# Interface mutations in a nanobody designed against an AsnC family protein

A tryptophan, flanked by arginines, was the most distinctive residue of the largely helical site on the target, an AsnC family protein from Actinomycetes. The binder was a nanobody (VHH) of 122 residues. Nothing was measured in the laboratory; all structures and outcomes were computed.

Target sequence: MVDTTTNDPNDPVGHLVALRAVAEARRDLDDREYFHVLQARALGVSWEGIASALGVSRQAVHRRFRRRIAGDALATS

Starting nanobody: QVQLVESGGGLVQPGGSLRLSCAASGFTISSFLMGWYRQAPGKQRELVARFDVGGTPIYADSVKGRFTISGDNAKNTVYLQMNSLKPEDTAVYYCNAFKEIDFETDEALIYWGQGTQVTVSS

Co-folded model of the target and the binder:
Amino acid sequence: MVDTTTNDPNDPVGHLVALRAVAEARRDLDDREYFHVLQARALGVSWEGIASALGVSRQAVHRRFRRRIAGDALATS
Amino acid sequence: QVQLVESGGGLVQPGGSLRLSCAASGFTISSFLMGWYRQAPGKQRELVARFDVGGTPIYADSVKGRFTISGDNAKNTVYLQMNSLKPEDTAVYYCNAFKEIDFETDEALIYWGQGTQVTVSS
Repeated sequence: MVDTTTNDPNDPVGHLVALRAVAEARRDLDDREYFHVLQARALGVSWEGIASALGVSRQAVHRRFRRRIAGDALATS
Repeated sequence: QVQLVESGGGLVQPGGSLRLSCAASGFTISSFLMGWYRQAPGKQRELVARFDVGGTPIYADSVKGRFTISGDNAKNTVYLQMNSLKPEDTAVYYCNAFKEIDFETDEALIYWGQGTQVTVSS
């Protein structure tokens, strides 16, 4: 029987806490990435240029960003 | 004929407030991602605030908590409320409209206003 306590680094709850931290960091990086992608497009940078900067194919950029950037924005608050 | 006309700039003391307006004609602002950029002398143009998809505002870290972007579809106008102004906010402020058209050809509509000067000086 495996001993599970709050101080045990092998506690399943401790791994869930770590995974939440990873997910939060990934969301932060994704937001920063999108921020720069949106700014680059708004300043006229090509999708090929963005793909090259991110080190991915243009097709990967298309799948990742097309819905988020092509959606309508409502200006009213 | 597409036009963006900024107004509301001026000279203000540190800690003061200004409200910028951007009146759009020739297109409907609700169909675009609207935003505000600024450019100080000798610096690159930088984002201040803009709408993301779904109307969520995005702010530069340097203005969070002090500036607010809003829009009025009935007036076809976007606003930037600037509070607690600092000397480093001194710049020409530009309204920007962006709409992605065709991902495969890189086609997008990008419109800029002529800008309005904001000067924060004691």

Residues were numbered sequentially along each chain, without an antibody numbering scheme. At each step a script mutated the parent sequence, meaning the best nanobody up to that point.

## CDR3 position 106 and accompanying sites

In step 1, the predicted grip of the I58→L/D106→N variant on the target was about as tight as before, and the parent sequence was kept. Binder D106 had formed a salt bridge with target R58. Asparagine gave this up but hydrogen-bonded to target E48 and retained the bond to the target W47 backbone, which may have compensated. In CDR2, leucine lay against target Y34, whereas isoleucine had met F35.

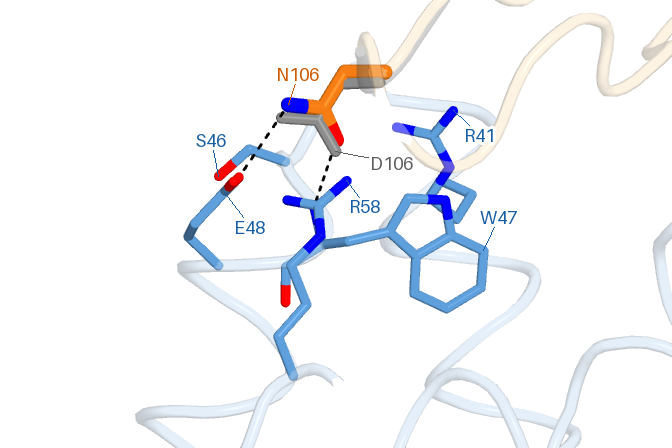
D106→N with target R41, W47, E48 and R58, showing the old side chain in gray, the new in orange and target residues in blue. The close-ups each come from a single predicted structure, whose polar contacts are dashed; the text follows the consensus of the predictions, so the two can differ.

With F32→Y/F51→W/D106→E/I110→V made in step 2, recognition was predicted to deteriorate sharply, and the variant was discarded. Both phenylalanines had only grazed the target near A73, while binder I110 had rested on target A42. The longer glutamate may have disturbed the polar bonds of position 106, but no reliable pose emerged to confirm this.

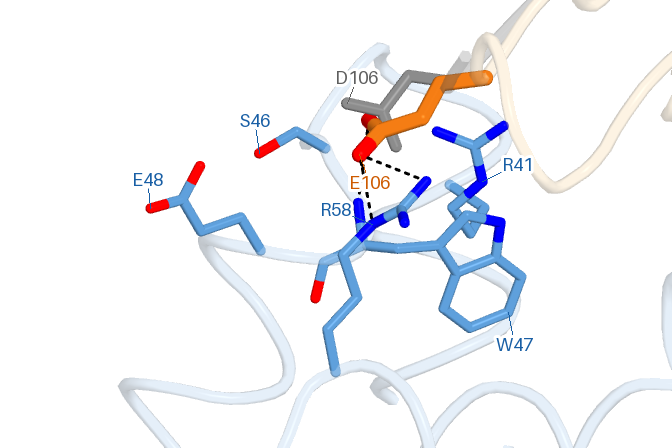
D106→E with target R41, S46, W47 and R58.

## The Y34–L38 helix face and the W47 surface of the target

For L33→R/R50→P/E107→Q/I110→V, in step 3, computed binding was higher, and the variant became the parent sequence. In CDR1, R33 exchanged leucine's contact with target A73 for packing on L38 and hydrogen bonds to Y34 and the R68 backbone. In CDR2, P50 covered target F35 as well as L38, a nonpolar patch that plausibly suited proline better than arginine. Binder Q107 and V110 hardly reached the target, and binder D52 lost its contacts with target Y34 and R68. No single mutation could be credited.

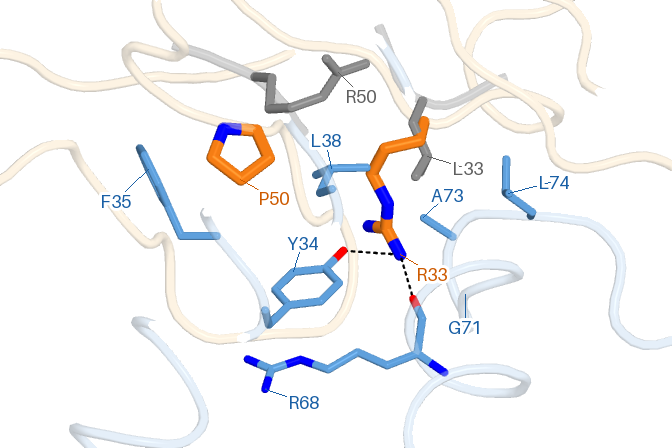
L33→R/R50→P with target Y34, F35, L38 and R68.

Following F103→L/T105→L in step 4, the target was expected to be bound less well than by the parent sequence, which was retained. Like phenylalanine, leucine at CDR3 position 103 reached target W47 and H62, while position 105 lost only a marginal contact. An aromatic ring may have matched those two target rings better than a branched aliphatic chain.

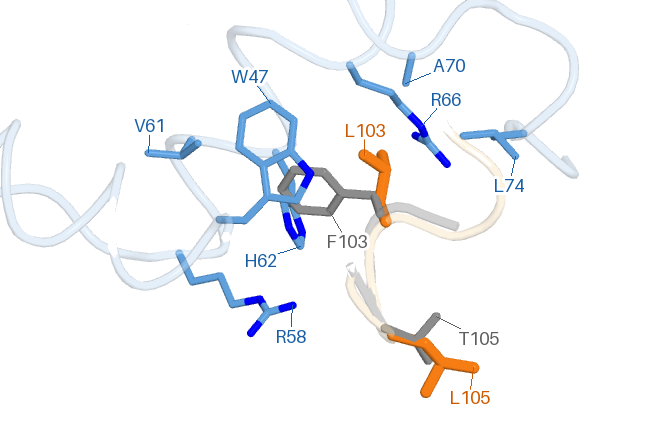
F103→L/T105→L with target W47, R58, H62 and R66.

In step 5, the modelled grip of the S31→V/R33→N variant was tighter, and both CDR1 mutations were carried forward. Asparagine surrendered arginine's hydrogen bonds and settled against target I69, whereas valine made no lasting contact. Framework residues Y37 and W112 both gained packing on target A42, suggesting that a smaller residue at 33 let the nanobody sit closer.

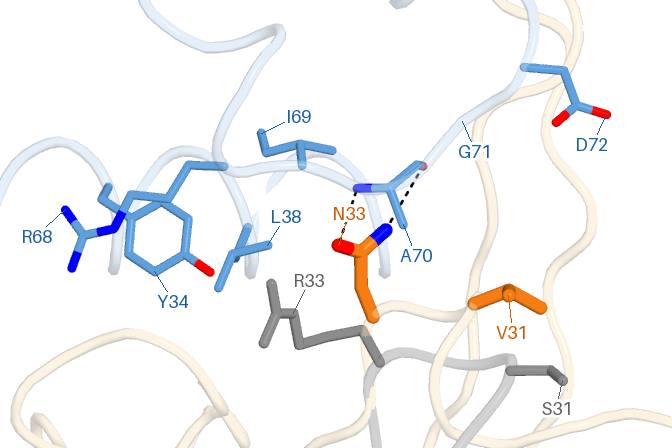
S31→V/R33→N with target Y34, L38, R68 and I69.

Once V31→T/N33→T/P50→R/I58→F was made in step 6, predicted recognition deteriorated greatly, and the mutations were dropped. The complex could not be placed with confidence. Binder P50 and I58 had shared target F35, so larger residues may have crowded that helix, although replacing N33, beside target I69, could also have contributed.

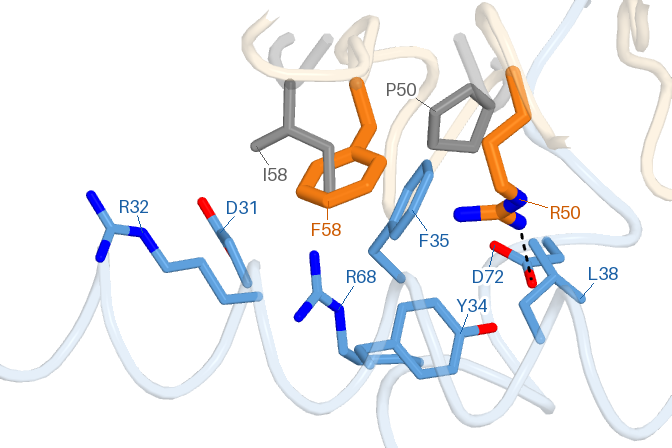
P50→R/I58→F with target D31, Y34, F35 and L38.

For E100→G/F103→L, in step 7, predicted binding was far lower, and the parent sequence stood. Binder E100 had formed a salt bridge with target R41 and a hydrogen bond to W47, both requiring a side chain that glycine lacks. No dependable pose was obtained, but the loss exceeded that of step 4, which also included F103→L, pointing tentatively to the glutamate.

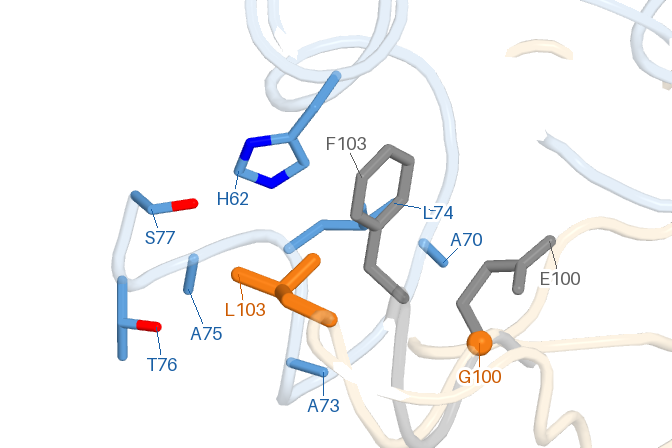
E100→G/F103→L, laid onto the earlier design's pose, with target H62, A70 and L74.

Following K99→R/F103→W in step 8, the target was predicted to be bound better, and this variant became the parent sequence. Where lysine had made no stable contact, R99 formed a salt bridge with target D72 and a hydrogen bond to the G71 backbone. W103 kept the packing on target W47 and H62, extended it to F65, R66 and I69, and hydrogen-bonded to the D72 backbone. The indole's larger surface and NH donor probably suited this region, although neither mutation was tested alone.

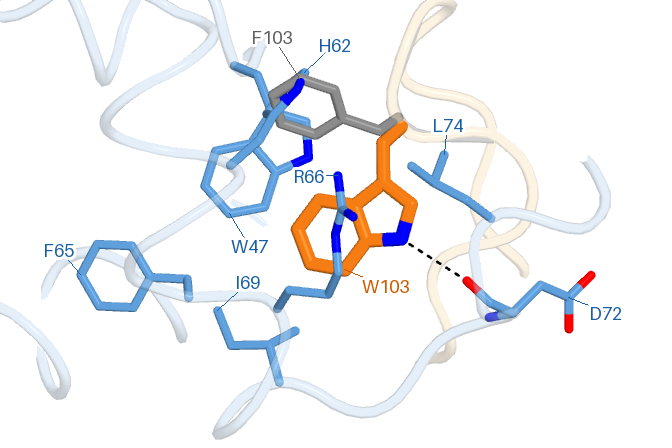
F103→W with target W47, H62, F65, I69 and D72.

## Charged edges and CDR2 position 58

In step 9, the computed grip of the E104→K/D106→N variant was essentially unchanged, and it was not adopted. Binder position 104 held target R58 through its backbone, which may explain why charge reversal was tolerated. N106 again traded the salt bridge with target R58 for a hydrogen bond to E48. Binder R99 also lost its bridge to target D72, without evident net cost.

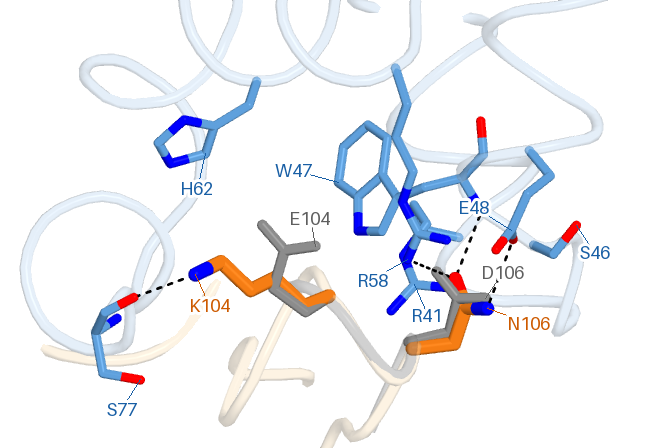
E104→K/D106→N with target W47, E48, R58 and S77.

When I58→K/I101→N was made in step 10, recognition was expected to deteriorate severely, and the variant was set aside. Lysine gained a salt bridge with target D31, but lost isoleucine's packing on Y34 and approached the positively charged target R68. Binder D52, which had regained its bridge to R68 in the parent sequence, lost it again. Position 101 remained peripheral, making charge repulsion at 58 the likelier cause.

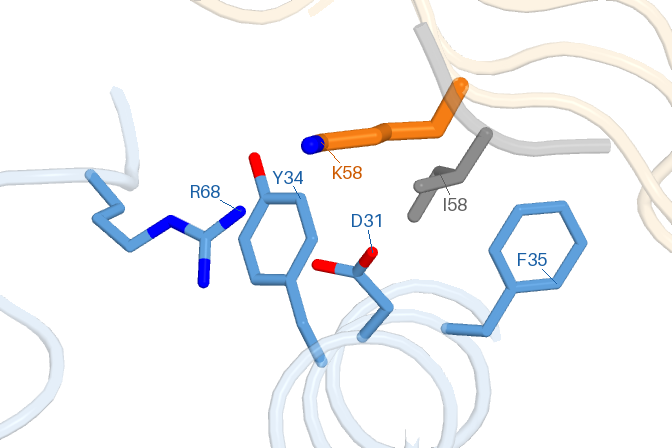
I58→K with target D31, Y34, F35 and R68.

For I58→L/R99→K, in step 11, modelled binding held steady, and the parent sequence stayed. Leucine preserved packing on target D31 and Y34, though not F35. Lysine still touched target G71 but lacked arginine's polar bonds, implying that the gain in step 8 owed more to the tryptophan.

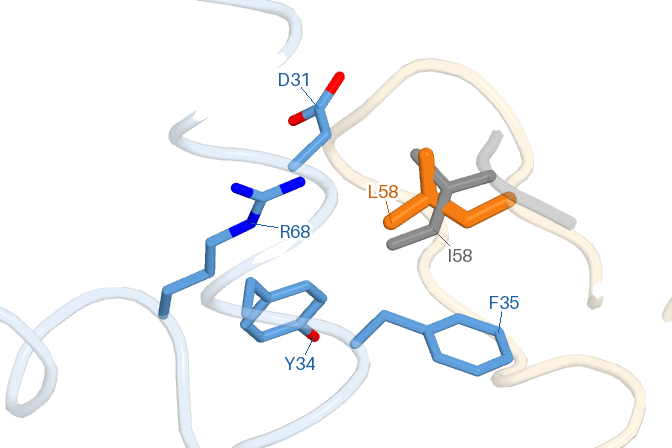
I58→L with target D31, Y34 and F35.

## CDR3 positions 98 to 100

Following I58→T/F98→L/I101→V/Q107→F in step 12, the target was predicted to be bound more weakly, and the mutations were not kept. Binder F98 had lain against target L38, R41, A42 and I69, a surface that leucine only skimmed. Threonine at 58 lost target Y34, while positions 101 and 107 made little contact. Poorer filling at 98 was a plausible cause, though not an isolated one.

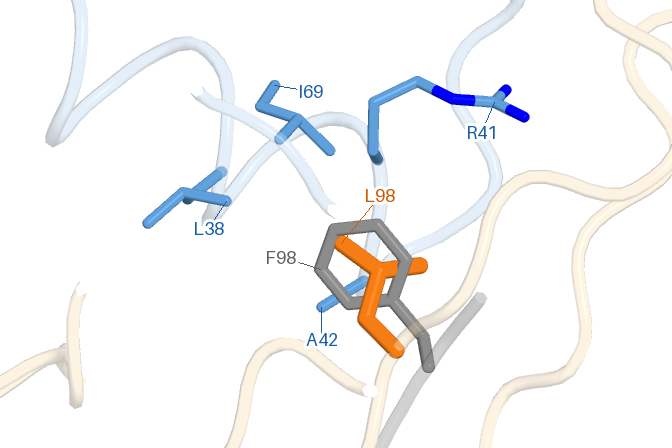
F98→L with target L38, R41, A42 and I69.

In step 13, the predicted grip of the D52→K/F98→I/R99→W/E100→D variant was much looser, and it was rejected. K52 lost the salt bridge to target R68, I98 retained only target R41, and W99 found no steady partner. The shorter D100 still engaged target R41 and W47 but lost backbone bonds to A70 and D72. Several losses probably added together.

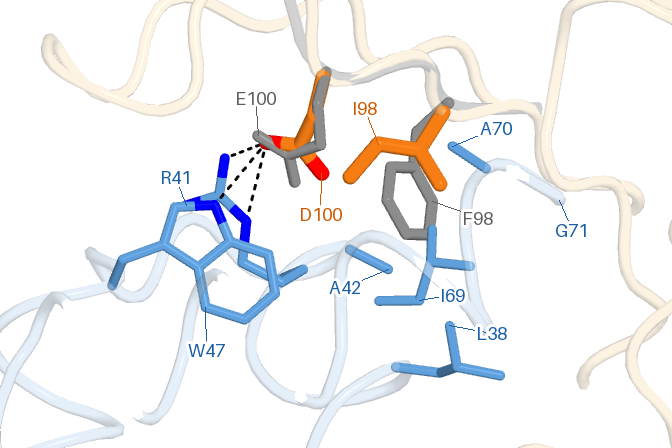
F98→I/E100→D with target L38, R41, W47 and I69.

With V31→W/R99→H introduced in step 14, recognition was expected to continue largely unaltered, and the parent sequence remained. Tryptophan, like valine, only brushed target A70. Histidine stayed against target G71 without bridging to D72, again suggesting that this salt bridge was dispensable.

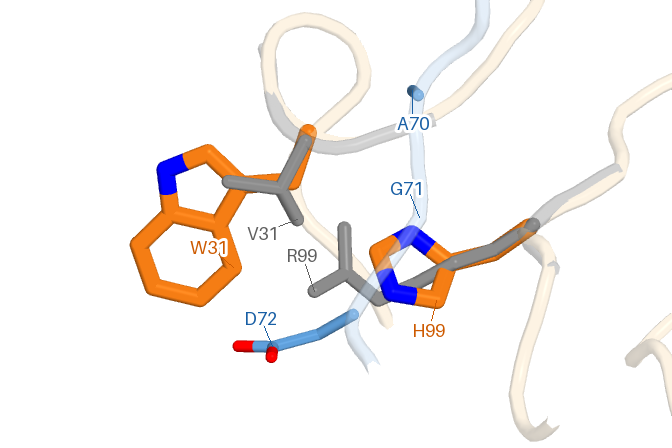
V31→W/R99→H with target A70, G71 and D72.

For R99→K/Q107→K, in step 15, computed binding was about level, and neither mutation was retained. This time K99 kept both the packing on target G71 and the bridge to D72, as befitted a conservative exchange. K107 came only into glancing contact with target R41.

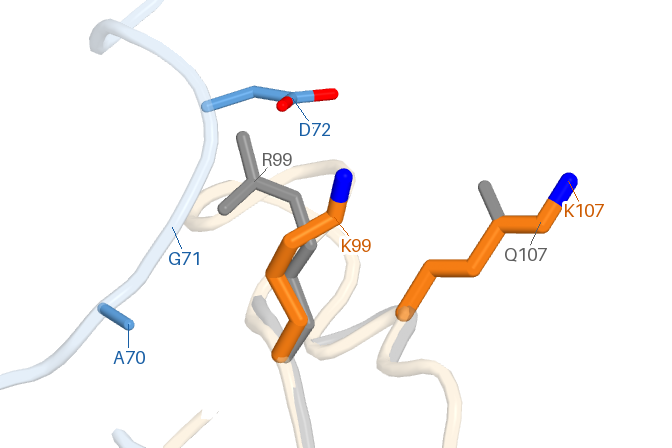
R99→K/Q107→K with target A70, G71 and D72.

Following E100→A/D106→N in step 16, the target was predicted to be bound far less well than by the parent sequence, which was kept. Alanine preserved a backbone bond to target A70 but lost the salt bridge to R41 and the bonding and packing with W47. Because D106→N had been tolerated in steps 1 and 9, removal of the glutamate was the most likely cause.

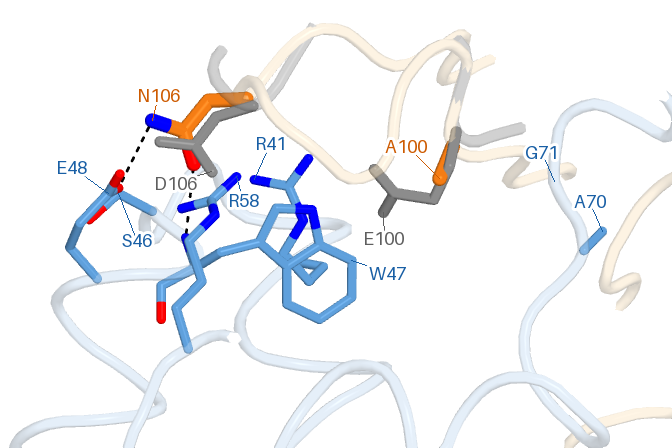
E100→A/D106→N with target R41, W47, E48 and R58.

## CDR1 position 33 and the adjoining CDR3 surface

In step 17, the modelled grip of the N33→L/W103→L variant was far looser, and it was discarded. In the parent sequence, N33 had touched target L38, I69 and A70 and hydrogen-bonded to the A70 backbone; leucine kept only L38. L103 lost target F65, R66 and I69, and binder R99 disengaged from target G71 and D72. Together, the mutations appeared to release the target's helix end and the loop after it.

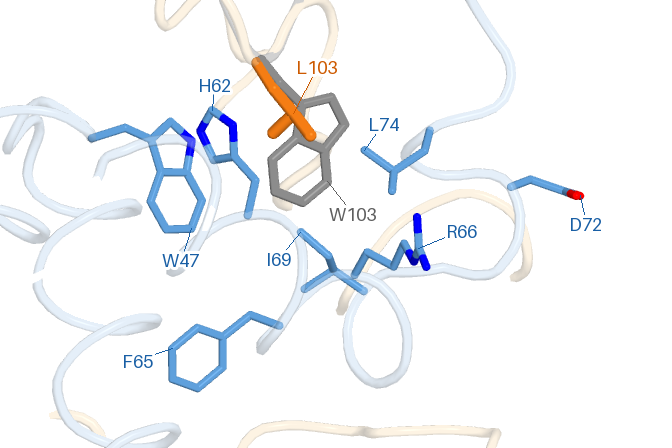
W103→L with target W47, H62, F65, R66 and I69.

Once N33→L/Y59→R/F98→I/E100→G was made in step 18, predicted recognition deteriorated steeply, and the parent sequence was unchanged. No trustworthy pose resulted. Binder Y59 had scarcely met target F35, so the simultaneous loss of the N33, F98 and E100 side chains offered the more probable explanation.

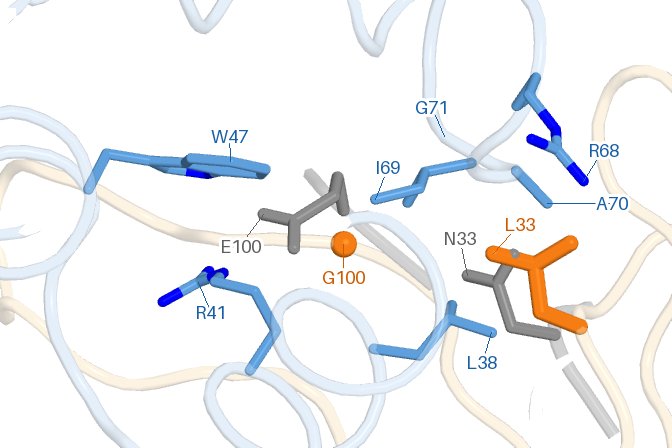
N33→L/E100→G, laid onto the earlier design's pose, with target L38, R41, W47 and A70.

For N33→W/A108→W, in step 19, predicted binding was much lower, and the variant was dropped. W33 hydrogen-bonded to target Y34 but lost A70, while W108 gained packing on target W47 and F65. Meanwhile, binder F98 lost target R41 and A42, and framework L47 lost its packing on target Q39. The added bulk may have displaced established contacts.

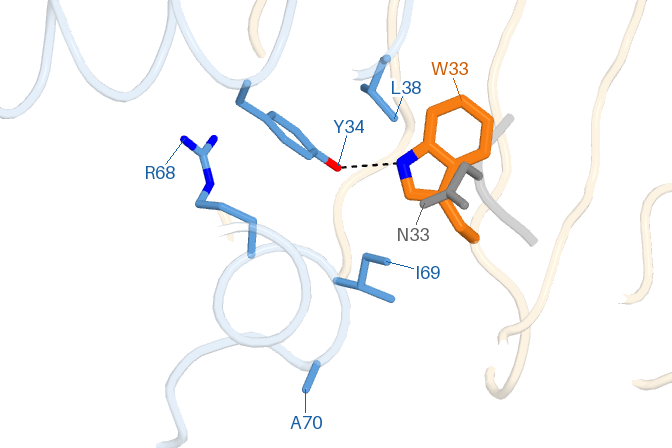
N33→W with target Y34, L38, I69 and A70.

## The complete interface

The best design was that of step 8, which differed from the start by S31→V/L33→N/R50→P/K99→R/F103→W/E107→Q/I110→V. It was predicted to bind far better than the starting nanobody, although confidence in its modelled interface was only moderate.

Final nanobody: QVQLVESGGGLVQPGGSLRLSCAASGFTISVFNMGWYRQAPGKQRELVAPFDVGGTPIYADSVKGRFTISGDNAKNTVYLQMNSLKPEDTAVYYCNAFREIDWETDQALVYWGQGTQVTVSS

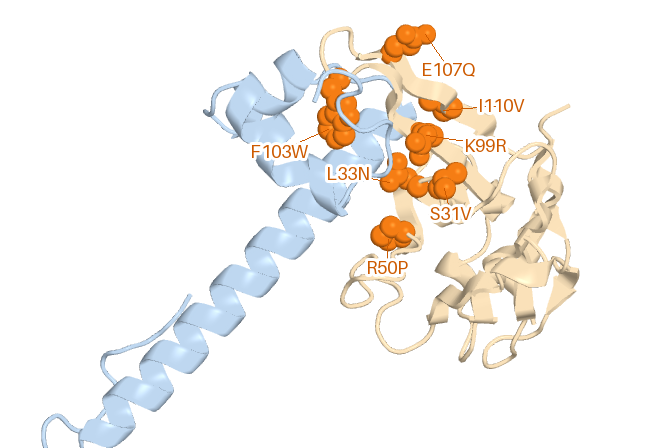
The final complex, with the target in pale blue, the binder in pale orange and side chains differing from the start as orange spheres.

The predictions favored a CDR3 with phenylalanine at 98 against target L38, R41, A42 and I69, glutamate at 100 engaging target R41 and W47, and tryptophan at 103 spanning target W47, H62 and F65. Outside CDR3, they favored a compact polar residue at 33, proline at 50 and an aliphatic residue at 58, with framework Y37, L47 and W112 lining the target helix from F35 to L43. Binder positions 31, 99, 104 and 107 tolerated some variation, and 106 accepted asparagine.

Since mutations always came in groups, these preferences remained inferences. The predictions disfavored smaller residues at binder positions 98, 100 and 103, positive charge at 52 or 58 near target R68, and paired bulky residues at 33 and 108.